# Redesigning a minibinder for a Sphingobium HPt domain

The binder covered a mostly helical face of an HPt domain-containing protein from Sphingobium. A hydrophobic patch of leucine, valine and isoleucine lay between a rim of acidic residues and a polar stretch bearing serine, histidine and basic side chains.

Target sequence: MNTLLDWTRALQNADGDEELLIELAGVFIDEGPEMMRQVRAAIDAQDAHELQRAAHSLKGSAHIFAASAATDAAFRLEAMGAEGNFKDAADGWSILRFEIDGLLAALKERVGGQRPDQARNEHNI

Starting minibinder, 63 residues: MSEMTEEERERFRREMERVISKAPSIREAFRIFLAFLDRAPGIDLSDEDYRLFFRLLKQIRDR

This is the structural model for those sequences.
């Protein structure tokens, strides 16, 4: 589990507004899994344009949190999509999954520390 | 391929500002941001673009 989230750099992007950054983290926790599913589906279908699109959005989103390893992994897959070259896509996916899972875990710790008791009255969707 | 002219980047920022500033919440602003990225995969955001995004979010929060 990678806990080396560079929160200081992420805060610089937000002009020190930690409350805002925590709220964005909550949104990414909710949206990130679907974005990962879209990248995987593009690789499985060998759909170059969709791979580029999905990886680009994930790269742009991960950059909000200064998650350089995750953004680098997403960039590699984006480039594969732009080139139409799936030779290393399986390896790229494995690296991306590892980095995004680590980012999500780190963000959940941040959001969990801000939420009272972590209890929610809503059903899991 | 991923580089934009200054005119294209300025137009990109104006459009991002127009679309996101209308969002009803931080969560919706982020979803709009993602949809915006999806429509322009050849656009790499600069540090200034991210600072604009955060400024718009602060305005939404302060409404």
């Amino acid at each position: 589990m990678n806990t080396l989230l560079d929160w200081t750099r992420a805060l610089q992007n937000a002009d020190g507004d930690e409350e805002l950054l925590i709220e964005l983290a909550g949104v990414f926790i909710d949206e990130g899994p679907e974005m990962m599913r879209q990248v995987r589906a593009a690789i499985d279908a060998q759909d170059a344009h969709e791979l580029q699109r999905a990886a680009h959005s994930l790269k742009g989103s991960a950059h909000i949190f200064a998650a350089s390893a995750a953004t680098d992994a997403a960039f590699r897959l984006e480039a594969m999509g732009a080139e139409g070259n799936f030779k290393d896509a399986a390896d790229g996916w494995s690296i991306l999954r590892f980095e995004i899972d680590g980012l999500l875990a780190a963000l959940k710790e941040r959001v969990g520390g801000q939420r009272p008791d972590q209890a929610r009255n809503e059903h899991n969707i | 391929m991923s580089e934009m002219t200054e005119e294209e980047r300025e137009r990109f920022r104006r459009e991002m500002e127009r679309v996101i500033s209308k969002a009803p919440s931080i969560r919706e602003a982020f979803r709009i941001f993602l949809a915006f990225l999806d429509r322009a995969p050849g656009i790499d955001l600069s540090d200034e673009d991210y600072r604009l995004f955060f400024r718009l979010l602060k305005q939404i929060r302060d409404r």

The binder met this face with its second and third helices and the loop between them. All structures and binding outcomes here were computed, and none was tested experimentally. Each round made substitutions in the current lead, initially the starting binder.

## Round 1

Aspartate 38 was changed to methionine and phenylalanine 54 to leucine. In helix 2, Asp38 had bonded to target Arg53 and Ser57; in helix 3, Phe54 had nestled among target Asn13, Ala14, Leu20, Leu21, Leu24 and Ile64.

The variant's predicted grip was about as tight as before, and the lead stayed. Met38 lay against target Arg53, Ala54 and Ser57, while Leu54 retained only target Ala14 and Leu20. A gain at one site may have offset a loss at the other.

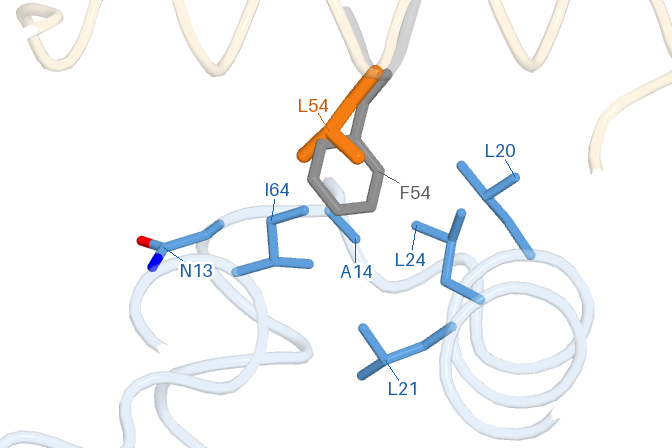
Phenylalanine 54 (gray) to leucine (orange), with target residues including Ala14, Leu20 and Leu24 in blue. Here and below, any dashes link polar atoms that lie close in one sampled model; the description keeps to bonds found in a majority of the models.

## Round 2

Helix 3 received tyrosine 50 to phenylalanine and lysine 58 to arginine. Tyr50 had hydrogen-bonded to the target's Gly60 backbone, while Lys58 grazed target Asp17 and Leu20.

The modelled consequence was worse binding. Phe50 still touched target His63 and Ile64, and Arg58 bonded to target Ala14 and Asp15. Losing the tyrosine hydroxyl's hydrogen bond possibly outweighed those additions.

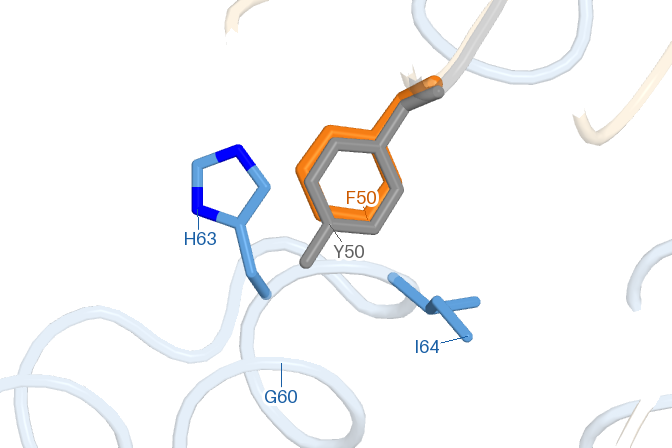
Tyrosine 50 to phenylalanine, with target Gly60, His63 and Ile64.

## Round 3

Phenylalanine 54 went to aspartate and leucine 57 to lysine. Both original helix 3 residues had touched target Leu20 and Leu24.

With these applied, contact was predicted to weaken sharply. The binder could not be placed reliably, plausibly because burying charges against leucines strips away their water without supplying a partner.

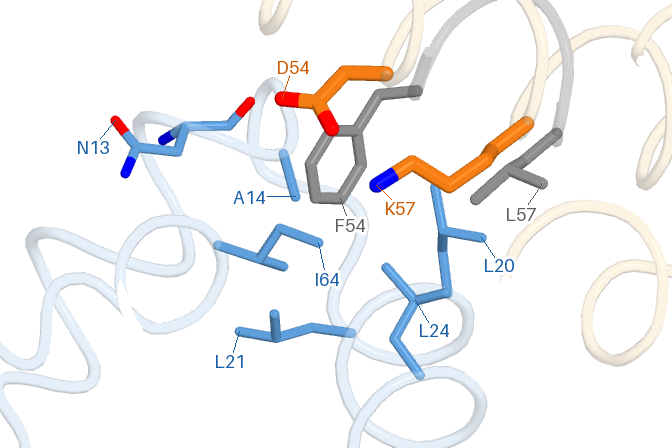
Phenylalanine 54 to aspartate and leucine 57 to lysine, with target Leu20, Leu24 and Ile64.

## Round 4

The substitutions were leucine 37 to serine and arginine 61 to lysine. Leu37, in helix 2, had rested on target Ser57 and Gly60; Arg61, in helix 3, had paired with target Asp17.

Together they were roughly neutral for predicted affinity and were not kept. Ser37 hydrogen-bonded to target His56, and Lys61 formed salt bridges with target Asp17 and Glu19. Polar contacts perhaps compensated for the lost packing.

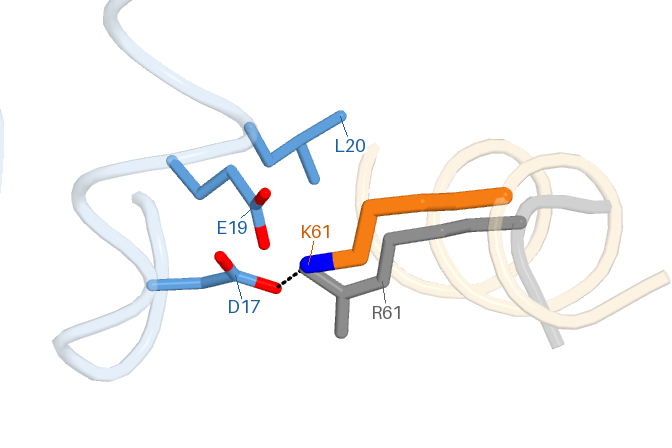
Arginine 61 to lysine, with target Asp17, Glu19 and Leu20.

## Round 5

Leucine 37 to valine accompanied leucine 57 to lysine. Leu37 had contacted target Ser57 and Gly60, and Leu57 had covered target Leu20 and Leu24.

Computed binding showed a large regression from the current lead, and no dependable bound arrangement emerged. Lys57, shared with round 3, was the likeliest cause, although it was never tested alone.

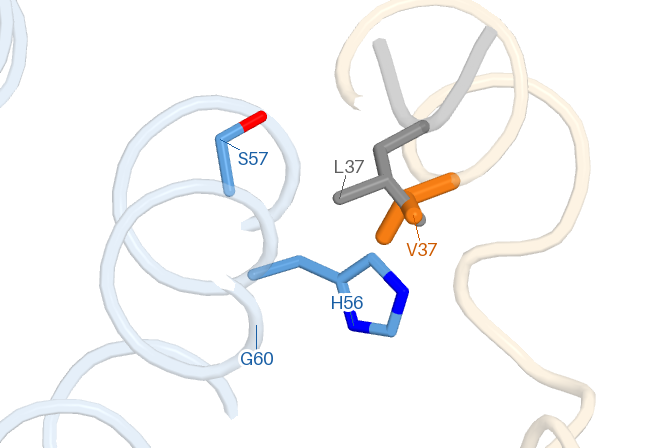
Leucine 37 to valine, with target His56, Ser57 and Gly60.

## Round 6

Arginine 51 was changed to threonine and leucine 57 to tyrosine, both in helix 3. Arg51 had only brushed target Asn13, whereas Leu57 sat on target Leu20 and Leu24.

By the model's reckoning, this was a weaker binder than the current lead. Thr51 made no lasting contact, and Tyr57 met the same two leucines. Binder Phe54 lost target Leu21, so the bulkier tyrosine may have disturbed nearby packing.

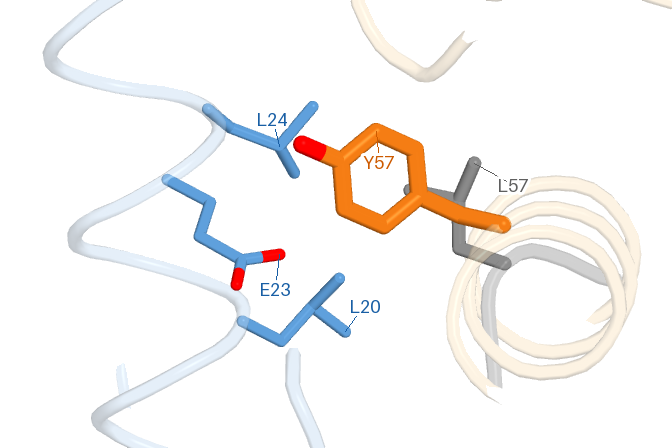
Leucine 57 to tyrosine, with target Leu20, Glu23 and Leu24.

## Round 7

Helix 2 received isoleucine 26 to glutamine and arginine 27 to valine. Ile26 had leaned on target Glu23; Arg27 had touched target Val27 and paired with target Asp30.

The variant's predicted grip was far looser. Gln26 contacted target Leu20, and the new valine still met target Val27. The missing salt bridge and a polar amide beside a leucine could both have contributed.

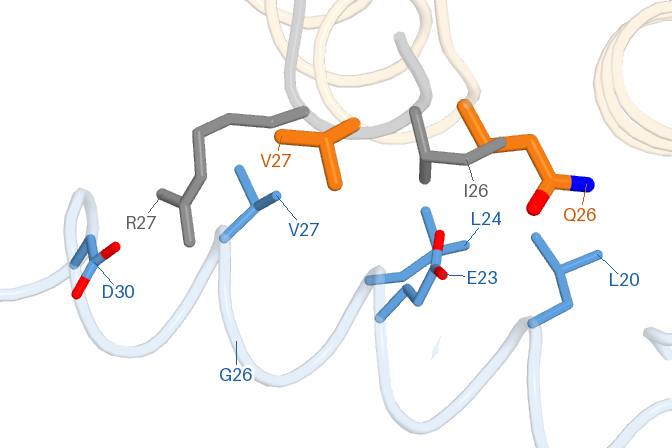
Isoleucine 26 to glutamine and arginine 27 to valine, with target Leu20, Glu23, Val27 and Asp30.

## Round 8

Isoleucine 26 went to glutamate and phenylalanine 30 to isoleucine. Ile26 had touched target Glu23, and Phe30, a turn along helix 2, had reached target Val27 and Ile64.

The computed consequence was much worse binding. Glu26 sat beside the similarly charged target Glu23, while Ile30 contacted target Glu23, Leu24 and Val27 but missed Ile64. Repulsion and shorter reach probably outweighed new salt bridges elsewhere.

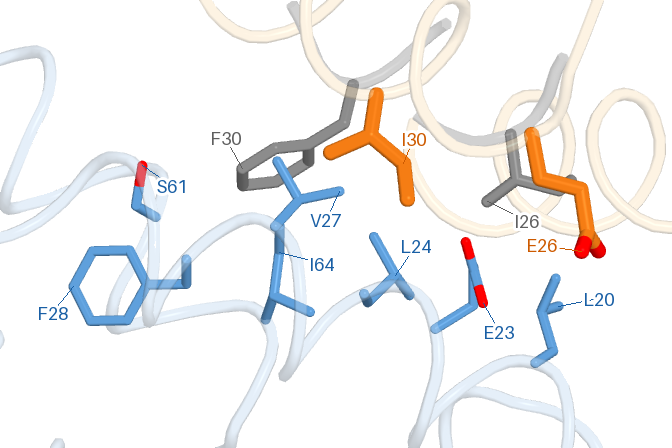
Isoleucine 26 to glutamate and phenylalanine 30 to isoleucine, with target Glu23, Leu24, Val27 and Ile64.

## Round 9

Aspartate 38 to methionine was paired with arginine 51 to lysine. Asp38 had made a salt bridge to target Arg53 and a hydrogen bond to target Ser57; Arg51 had skimmed target Asn13.

With both applied, contact was expected to strengthen, and this variant became the current lead. Met38 stretched across target Arg53, Ala54 and Ser57, and binder Leu34 gained a backbone hydrogen bond to that serine. Lys51 had no persistent contact. Methionine's flexible, nonpolar chain seemed the likelier contributor, perhaps masked by Leu54 in round 1, but neither substitution was isolated.

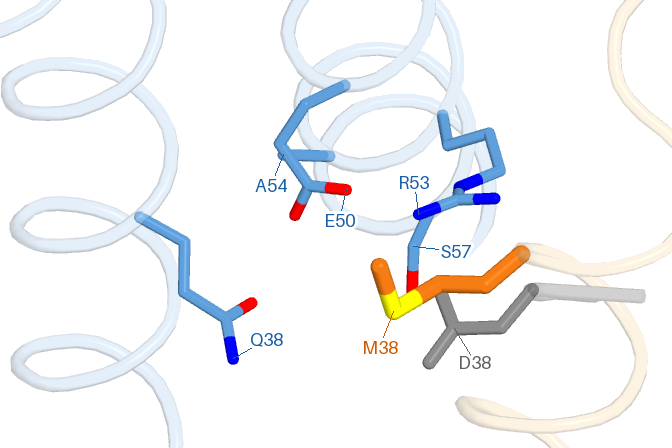
Aspartate 38 to methionine, with target Arg53, Ala54 and Ser57.

## Round 10

Alanine 40 was changed to leucine and lysine 58 to arginine. Ala40, in the loop, had made a backbone hydrogen bond to target His56. In this lead, Lys58 had paired with target Asp15 and touched target Asp17 and Leu20.

The substitutions were about neutral for predicted affinity, so the lead stood. Leu40 kept the backbone bond and Arg58 the salt bridge, which may explain why little changed.

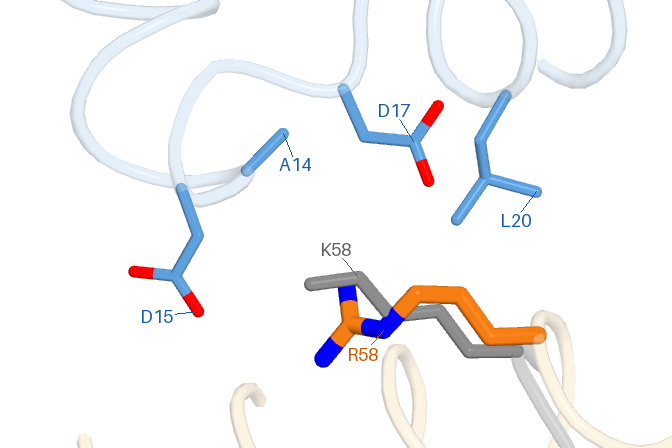
Lysine 58 to arginine, with target Asp15, Asp17 and Leu20.

## Round 11

Aspartate 44 went to serine and arginine 61 to valine. The loop's Asp44 had paired with target Lys59, close to the negative target Glu78; Arg61 had paired with target Asp17.

Modelled binding regressed from the current lead. Ser44 only grazed target Lys59, and Val61 scarcely reached target Leu20. Losing the salt bridges apparently cost more than easing the repulsion returned.

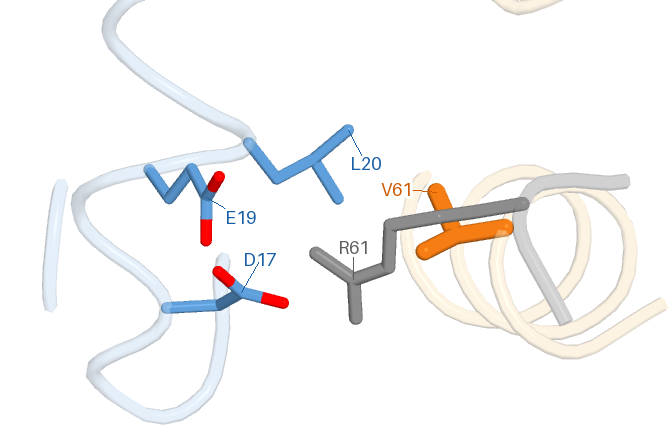
Arginine 61 to valine, with target Asp17, Glu19 and Leu20.

## Round 12

The substitutions were phenylalanine 30 to isoleucine and leucine 37 to glutamine. In this lead, Phe30 had sat among target Leu24, Val27, Phe28, Ser61 and Ile64, and Leu37 against target Ser57 and Gly60.

The model judged the variant a weaker binder. Ile30 kept only target Leu24 and Val27, and Gln37 only target Ser57. As in round 8, isoleucine seemed unable to fill the ring's space.

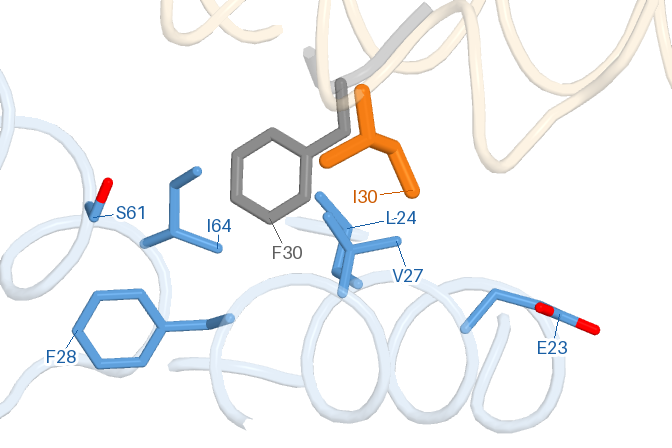
Phenylalanine 30 to isoleucine, with target Leu24, Val27, Phe28 and Ile64.

## Round 13

Phenylalanine 30 to glycine accompanied phenylalanine 54 to valine. Both rings had covered the target's hydrophobic patch, sharing its Leu24.

The predicted grip was looser than before. Gly30 hardly reached target Val27, and Val54 held only target Ala14. The smaller residues probably left much of the patch uncovered.

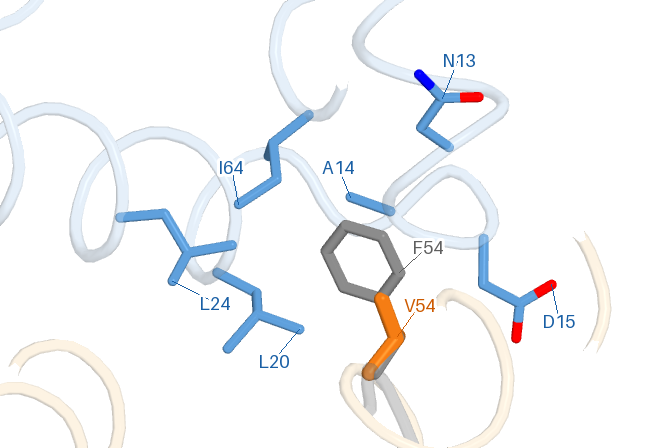
Phenylalanine 54 to valine, with target Ala14, Leu20 and Leu24.

## Round 14

The loop received isoleucine 43 to asparagine and aspartate 44 to serine. Ile43 had made a backbone hydrogen bond to target His56, and Asp44 a salt bridge to target Lys59.

The predicted consequence was poorer binding. Both interactions disappeared, Asn43 merely brushed the target, and binder Ala40 also lost its bond to target His56. The original side chains may have helped position the loop's backbone.

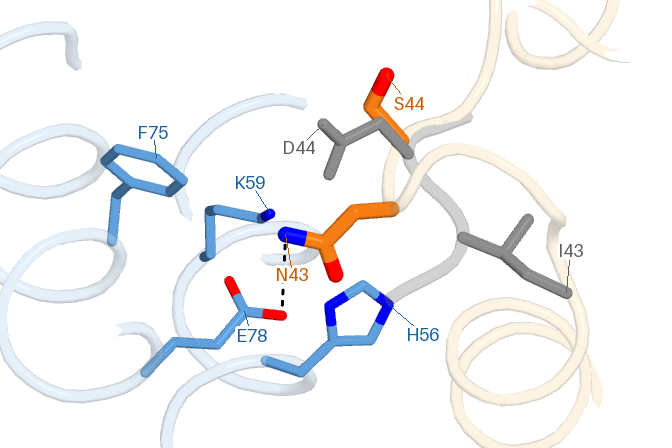
Isoleucine 43 to asparagine and aspartate 44 to serine, with target His56, Lys59 and Glu78.

## Round 15

Methionine 38 was changed to valine and aspartate 44 to histidine. Met38 had spanned target Arg53, Ala54 and Ser57, while Asp44 paired with target Lys59.

With these applied, contact was expected to weaken greatly. Val38 reached only target Arg53, and His44 made just glancing contact with target Lys59. Reduced packing and the lost salt bridge likely acted together.

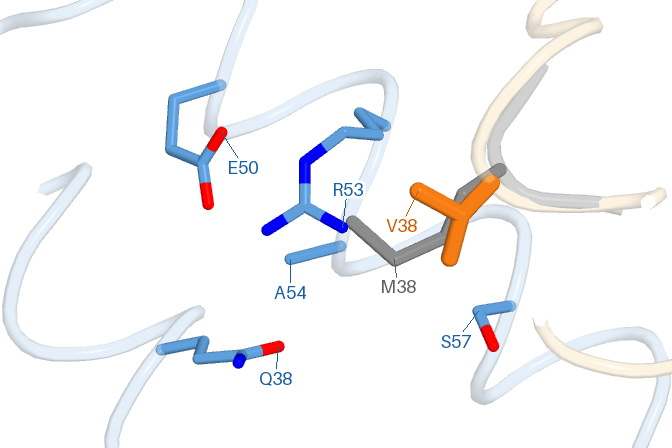
Methionine 38 to valine, with target Arg53, Ala54 and Ser57.

## Round 16

Alanine 40 went to asparagine and lysine 58 to arginine. Ala40 had bonded through its backbone to target His56, and Lys58 had met target Asp15, Asp17 and Leu20.

The substitutions enhanced predicted affinity, and the variant became the current lead. Asn40 kept the backbone bond, and Arg58 paired with target Asp15. Round 10 differed only in having Leu40, which pointed to asparagine as the better residue there. The contacts did not explain why, though asparagine often suits turns.

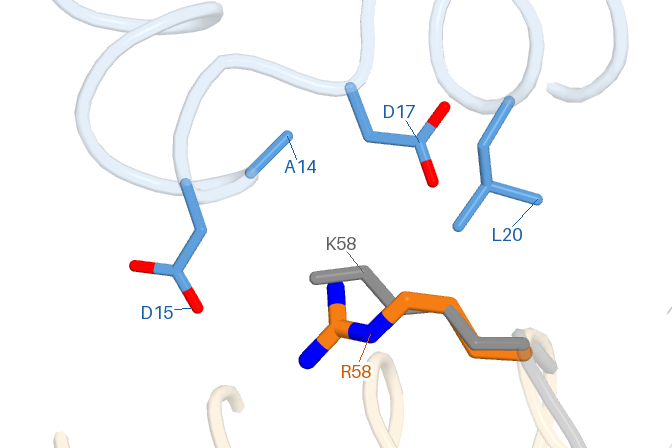
Lysine 58 to arginine, with target Ala14, Asp15, Asp17 and Leu20.

## The final design and the target's preferences

The round 16 variant was the best overall, predicted to bind far better than the start. It carried aspartate 38 to methionine, alanine 40 to asparagine, arginine 51 to lysine and lysine 58 to arginine.

Final sequence: MSEMTEEERERFRREMERVISKAPSIREAFRIFLAFLMRNPGIDLSDEDYKLFFRLLRQIRDR

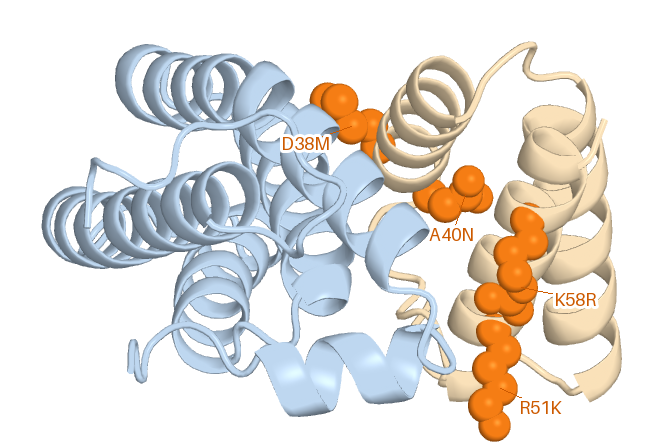
The final complex, with the target pale blue, the binder pale orange and side chains differing from the start as orange spheres.

Because substitutions came in pairs, preferences at single positions remained inferences. The predictions favored large hydrophobic residues, binder Phe30, Phe54 and Leu57, over the target patch around Leu20, Leu24, Val27 and Ile64. Flanking these were the binder's nonpolar Ile26 and its Tyr50, hydrogen-bonded to target Gly60.

Along the polar stretch, they favored a long, flexible methionine at binder position 38, asparagine at 40, and a loop whose backbone bonded to target His56. Complementary charges lined the edges: binder Arg27, Arg31, Arg58 and Arg61 faced target Asp30, Glu31, Asp15 and Asp17, respectively, and binder Asp44 faced target Lys59.

The predictions argued against putting charge on the hydrophobic patch, shrinking binder Phe30, placing an acid beside target Glu23, or giving up the edge salt bridges.